The target was large ribosomal subunit protein eL18 from Protostomia, a component of the eukaryotic ribosome. The binding site was a mostly helical surface where the hydrophobic L27, L31 and F34 lay among the basic R26, K30, R37 and R38, with D124 and R128 on a second helix and R16 in a loop.

Target sequence: MGKDISHRFDRKVRRRAPKSEDVYLRLLVKLYRFLARRTNSKFNKIIMKRLFMPRVHRPPIALSKVSELANKPTRAGKIITVVGTVTDDNRFYEVPKMTVCALRVTARARARIEKAGGEVITFDVLARRSPLGKNTVLIQGRRKAREAYKMFGRAPGLPGSHTKPLVRSKGRKFERARGRRSSCGYKK

The binder was a 122-residue nanobody, with the starting sequence: QVQLQESGGGLVQAGGSLRLSCAASGNTSNIVLMGWYRQAPGKEREFVAGIFWLGVIFYADSVKGRFTISRDNAKNTVYLQMNSLKPEDTAVYYCAVDDLYDDDPDEDYPYWGQGTQVTVSS

Residues were numbered sequentially along each chain, not by an antibody scheme, and all mutations were in the nanobody. Every structure and every effect on binding described here was predicted by a model, and none was measured at the bench. Each variant was made from, and compared with, the best design so far, called the working design.

The first variant combined D98M and D108S in CDR3, and computed binding went down. D98 had formed a salt bridge with target K30, and D108 another with target R37. Methionine still lay against the lysine and serine hydrogen-bonded to the arginine, but neither offered a negative charge. Losing both ion pairs was the likely cost, and the starting sequence remained the working design.

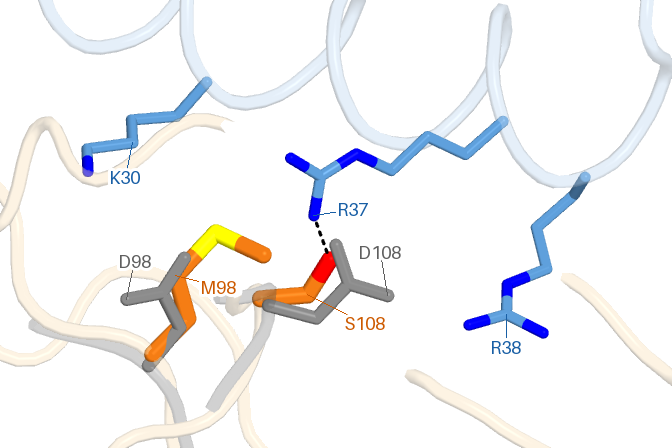
D98M and D108S are shown near target K30, R37 and R38, with old side chains in gray, new ones in orange and target residues in blue. These views use one predicted model apiece and draw its polar contacts as dashes; only those that persist from model to model count as bonds in the text.

With G55S and V56R in CDR2, computed binding fell sharply, and the model could no longer place the nanobody reliably. V56 had rested against target L31 and R128, while G55 only grazed the latter. An arginine at 56 would have brought a long, positive side chain beside a leucine and another arginine, a plausible reason for the loss. Both mutations were discarded.

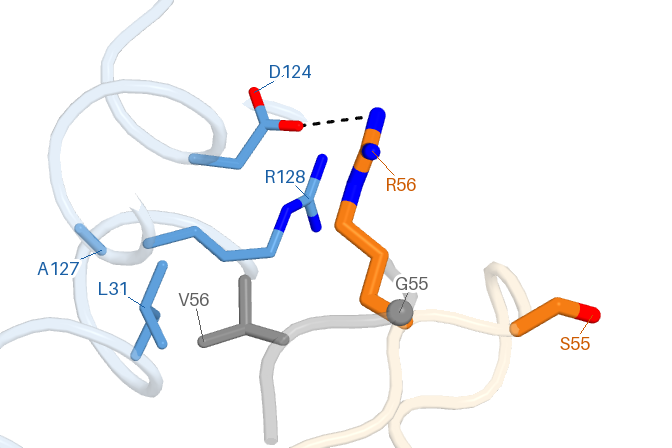
G55S and V56R are shown with target L31, D124, A127 and R128.

W53Y and F58Y in CDR2, together with D102N in CDR3, raised computed binding. Y58 covered target F34, R38 and T39 as phenylalanine had, and N102 kept a backbone hydrogen bond to target K30. Y53 had no consistent partner, whereas the tryptophan had touched target L27. These contacts did not explain the gain, but all three mutations entered the working design.

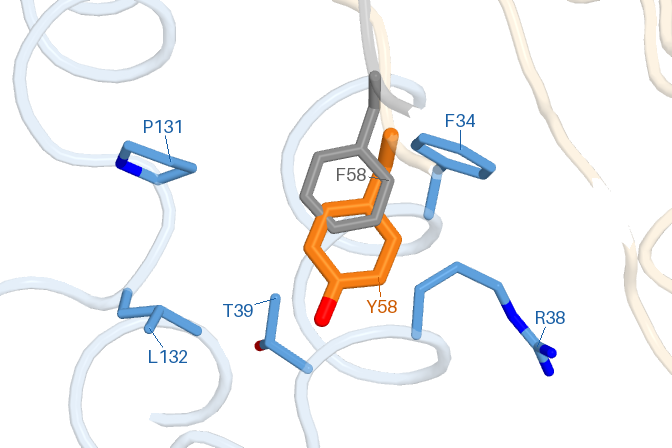
F58Y is shown with target F34, R38, T39, P131 and L132.

L33R in CDR1, with L100F and D108Y in CDR3, sent computed binding far down and left the binding geometry uncertain. Nanobody L33 had lain against target F34, L100 against target R26 and L27, and D108 had paired with target R37. The variant thus put a cation at a hydrophobic contact, enlarged a packed side chain and removed a salt bridge. Any of these could have contributed, and none was kept.

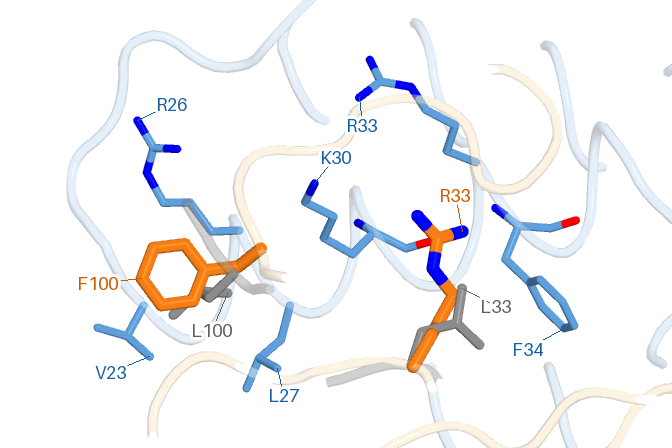
L100F and L33R, laid onto the earlier design's pose, are shown near target R26, L27, K30 and F34.

Computed binding held level with V32I in CDR1 and L54V in CDR2. I32 retained the contact with target K30 but not that with target L27. V54 no longer reached target D124, although its backbone still hydrogen-bonded to target R128. Elsewhere, nanobody E107 gained a salt bridge with target R37, possibly offsetting these losses. The working design was unchanged.

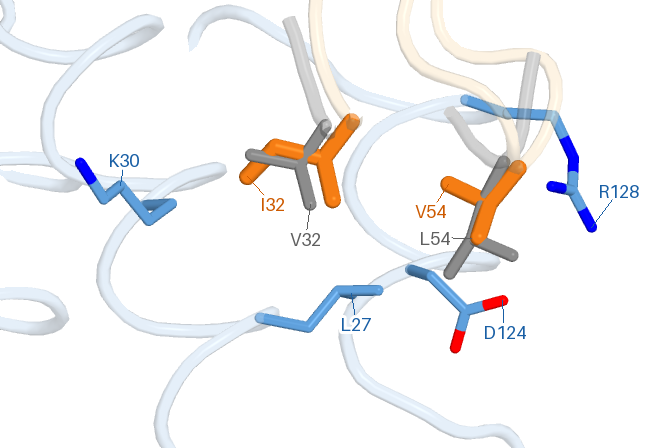
L54V and V32I are shown with target L27, K30, D124 and R128.

The CDR3 pair L100D and Y109M lowered computed binding. Leucine at 100 had fitted against target R26 and L27, whereas the shorter aspartate only brushed target L27 and K30, and the neighboring nanobody Y101 lost its contact with target R26. Position 109 contributed little contact in either form. Even on this basic surface, an extra acid seemed a poor substitute for nonpolar packing, and the pair was dropped.

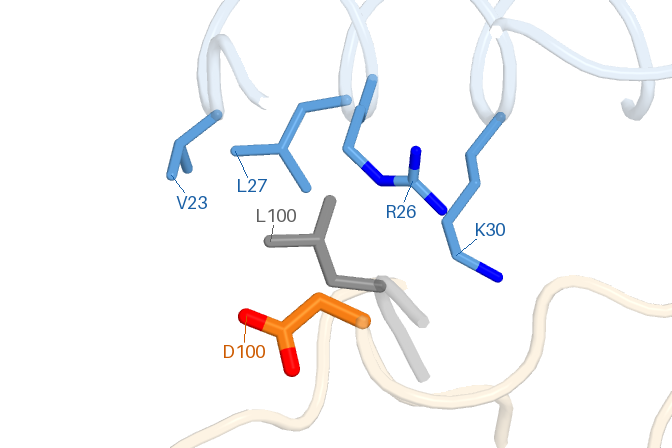
L100D is shown with target V23, R26, L27 and K30.

L33K and the CDR2 mutation F52Y produced a large fall in computed binding. The lysine still touched target F34. Y52 kept the phenylalanine's contacts with target L27, K30 and L31 and added hydrogen bonds to the backbone of that helix, so lost contacts did not account for the result. Burying a charge and a hydroxyl in a hydrophobic patch may have cost more than the new bonds returned. Neither mutation was retained.

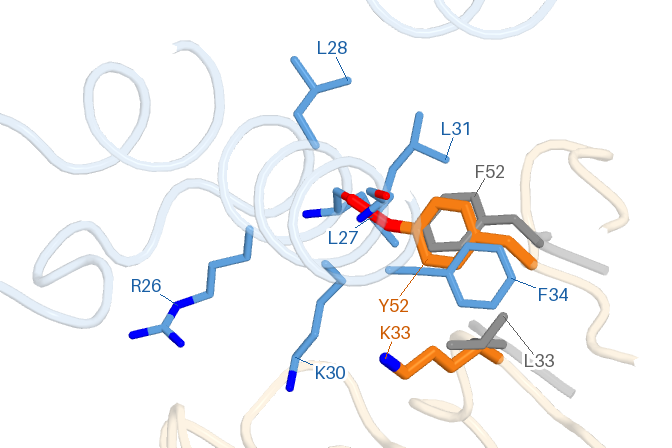
F52Y and L33K are shown near target L27, K30, L31 and F34.

Y58M, paired with D99I in CDR3, left computed binding about where it was. Methionine covered target F34, R38 and T39 and also reached target L35, suggesting that a ring was not essential at 58. Residue 99 bonded to target K30 through its backbone, which isoleucine could do as well as aspartate. The working design kept Y58 and D99.

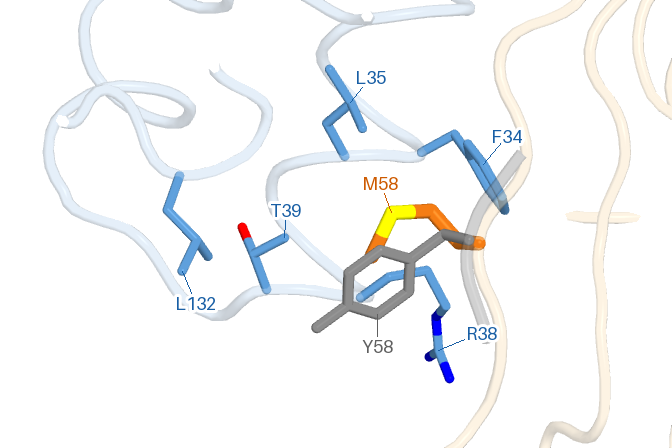
Y58M is shown with target F34, L35, R38, T39 and L132.

When L33T, V56I and Y109K were combined, computed binding declined. Threonine lost the leucine's hold on target F34, and K109 found no stable partner where tyrosine had grazed that same ring. I56 stayed on target L31 but exchanged target A127 for R128. Reduced coverage of target F34 was a likely cause, though the effects were not separated, and the variant was set aside.

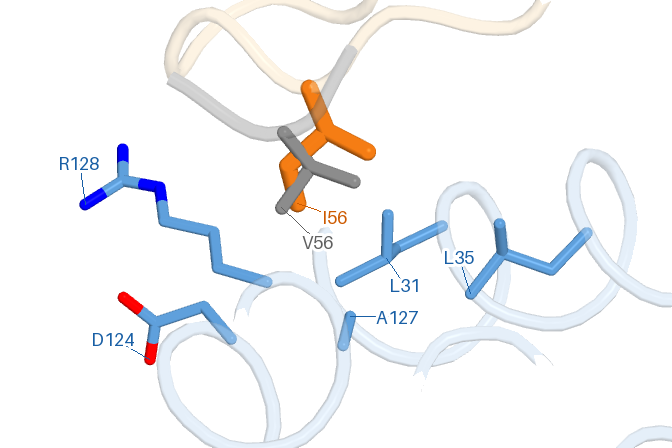
V56I is shown with target L31, L35, D124, A127 and R128.

Computed binding went down with V56T and the CDR3 mutation D103Y. T56 touched target L31 but no longer A127. Y103 spread over target A17, P18, V29 and K30 and hydrogen-bonded to the backbone of target R26. However, the salt bridge from D103 to that arginine was gone, as was the one between nanobody D106 and target R16. The broader packing apparently did not make up for these losses, and the pair was not kept.

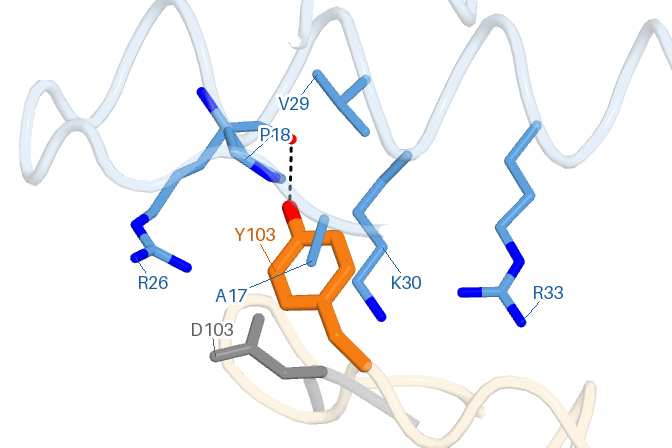
D103Y is shown with target A17, P18, R26, V29, K30 and R33.

Three CDR3 mutations, P105R, D108H and Y109D, together reduced computed binding. P105 had rested on target R16 and made a backbone hydrogen bond to target R37, while arginine only skimmed target R16 and A17. H108 gave up the salt bridge with target R37, and D109 made no lasting contact. A more positive loop tip probably suited these arginines poorly, and the working design stood.

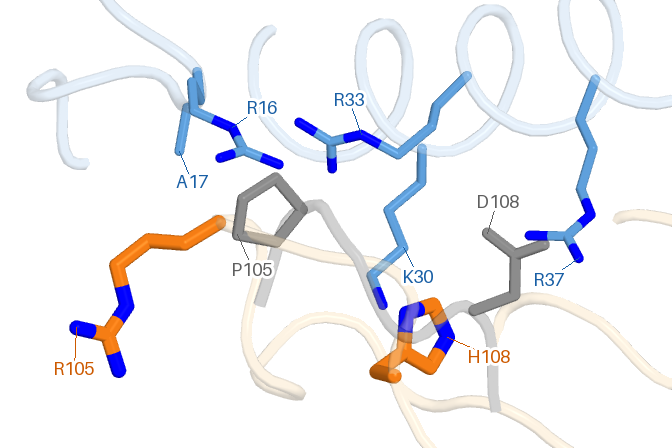
P105R and D108H are shown near target R16, A17, K30 and R37.

L33F with the reversion N102D made no appreciable difference to computed binding. Phenylalanine lay against target F34 as leucine had, consistent with a preference for a sizeable hydrophobic residue at 33. The backbone bond from 102 to target K30 persisted, which suggested that this side chain mattered little. Neither change was adopted.

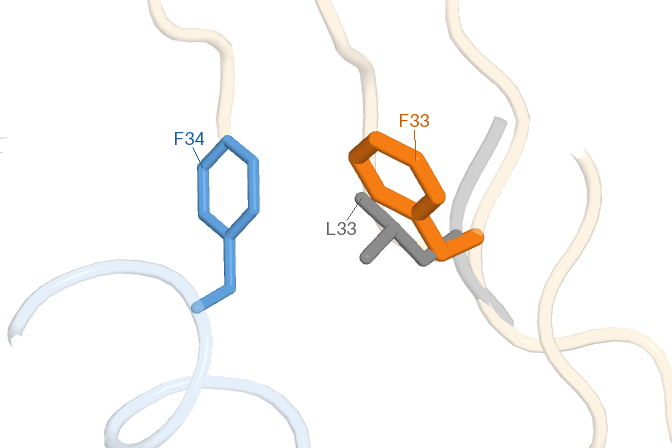
L33F is shown with target F34.

F52T and D108E moved computed binding up. F52 had covered target L27, K30 and L31, whereas the smaller threonine sat against target L31 and F34. Nanobody Y53 and L54 now both reached target L27, and L54 also met target L31, as though removing the ring had let CDR2 settle closer. E108 still lay along target R37, but its longer side chain formed a salt bridge with target R38. The gain could not be assigned to either mutation alone, and both joined the working design.

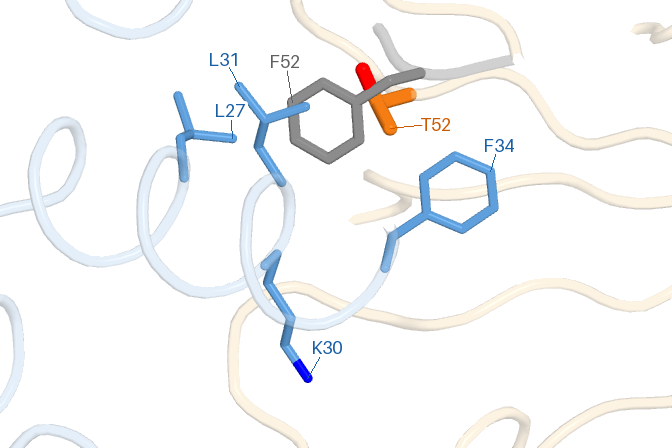
F52T is shown with target L27, K30, L31 and F34.

After G55E and the CDR3 mutation D104N, computed binding was essentially unchanged. Glutamate, like glycine, only grazed target R128 and formed no salt bridge with it. Residue 104 had no regular partner before or after. Both positions appeared peripheral, and the working design stayed as it was.

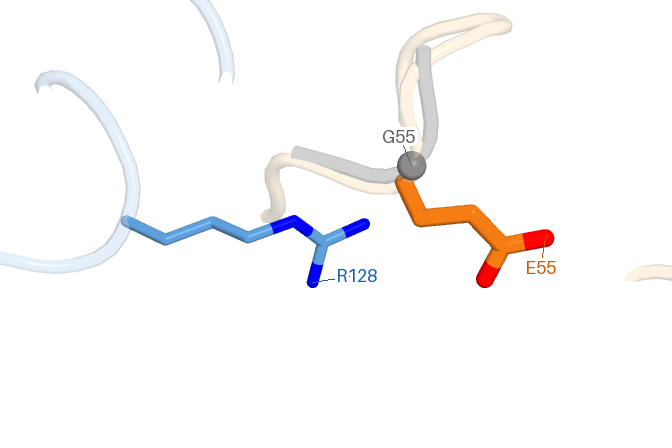
G55E is shown with target R128.

D98Y and E108P drove computed binding steeply down, with no dependable placement of the nanobody. The two acids had paired with target K30 and R38, respectively. As in the first variant, both charges were removed, but here the bulk of tyrosine and the backbone constraint of proline may also have distorted CDR3. The variant was rejected.

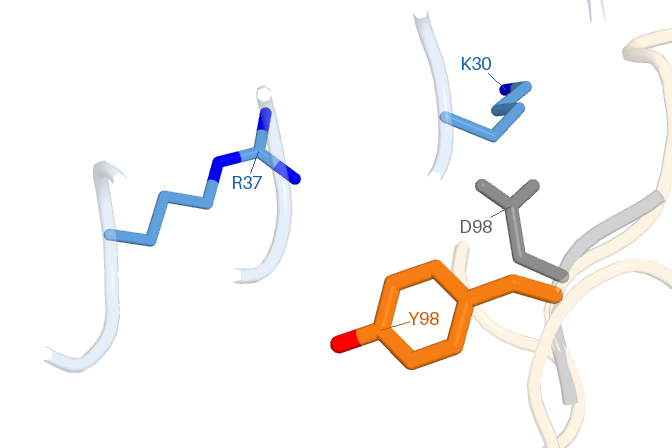
D98Y, laid onto the earlier design's pose, is shown with target K30 and R37.

G50I and Y58W in CDR2 brought computed binding down. Isoleucine pressed on target F34, which glycine had hardly reached, and tryptophan added target P131 to the contacts at 58. In exchange, nanobody L33 lost target F34, and T52 lost both target L31 and F34. The added bulk seemed to push these neighbors off the helix, and neither mutation was carried forward.

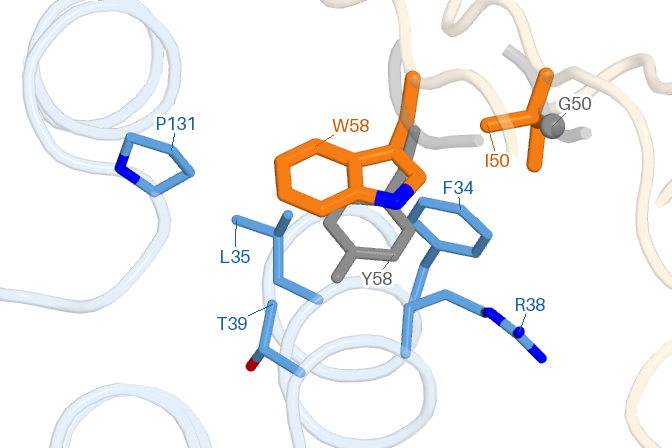
Y58W and G50I are shown with target F34, L35, R38, T39 and P131.

With L54N and D104N, computed binding went up. L54 had touched target L27, L31 and D124 and made a backbone hydrogen bond to target R128. Asparagine kept only the packing on target L31 but hydrogen-bonded to the backbone of target D124. Nanobody Y53 gained a hydrogen bond to target D124, Y58 gained one to the backbone of target R38, and V56 reached target R128. N104 again had no regular partner, so L54N was the likelier contributor, although it was not tested alone. Both were kept.

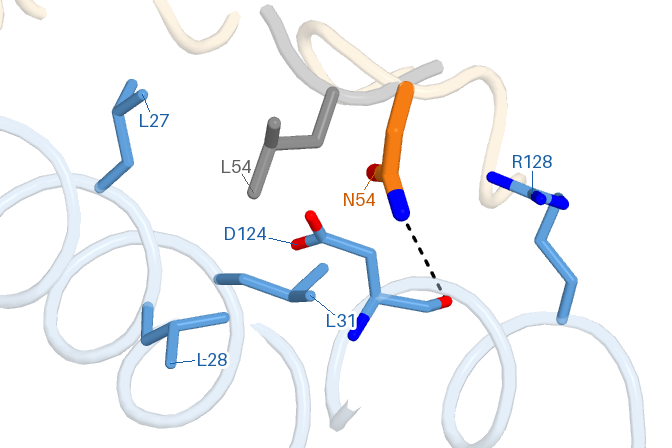
L54N is shown with target L27, L28, L31, D124 and R128.

This variant was the best design overall, carrying F52T, W53Y, L54N, F58Y, D102N, D104N and D108E. Its computed binding was far above that of the starting nanobody, and its interface was predicted with confidence.

Final sequence: QVQLQESGGGLVQAGGSLRLSCAASGNTSNIVLMGWYRQAPGKEREFVAGITYNGVIYYADSVKGRFTISRDNAKNTVYLQMNSLKPEDTAVYYCAVDDLYNDNPDEEYPYWGQGTQVTVSS

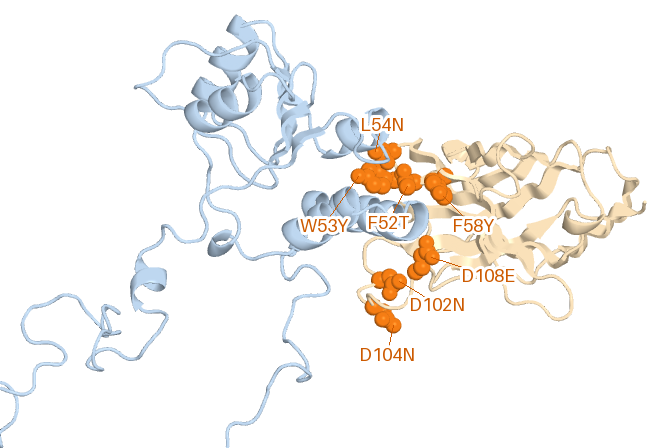
The final complex is shown with the target in pale blue, the nanobody in pale orange and the side chains that differ from the start as orange spheres.

Overall, the predictions favored a well-fitted hydrophobic center with acids around it. Target L27, L31 and F34 were covered by nanobody V32, L33, framework F47, T52, Y53, V56, Y58 and L100. The favored side chains were leucine or phenylalanine at 33, tyrosine or methionine at 58, valine at 56, leucine at 100, and small residues at 50 and 52. Toward target D124, the best design used the hydrogen-bonding Y53 and N54. In CDR3, the predictions favored acids at 98, 103, 106 and 108, facing target K30, R26, R16 and the R37/R38 pair, respectively, while 99 and 102 bonded through the backbone and tolerated other side chains. Because mutations were always combined, individual preferences remained inferences. The patterns to avoid were positive charge at 33, 56 or 105, loss of the salt-bridging acids, an acid in place of L100, and extra bulk at 50 and 58 beside target F34.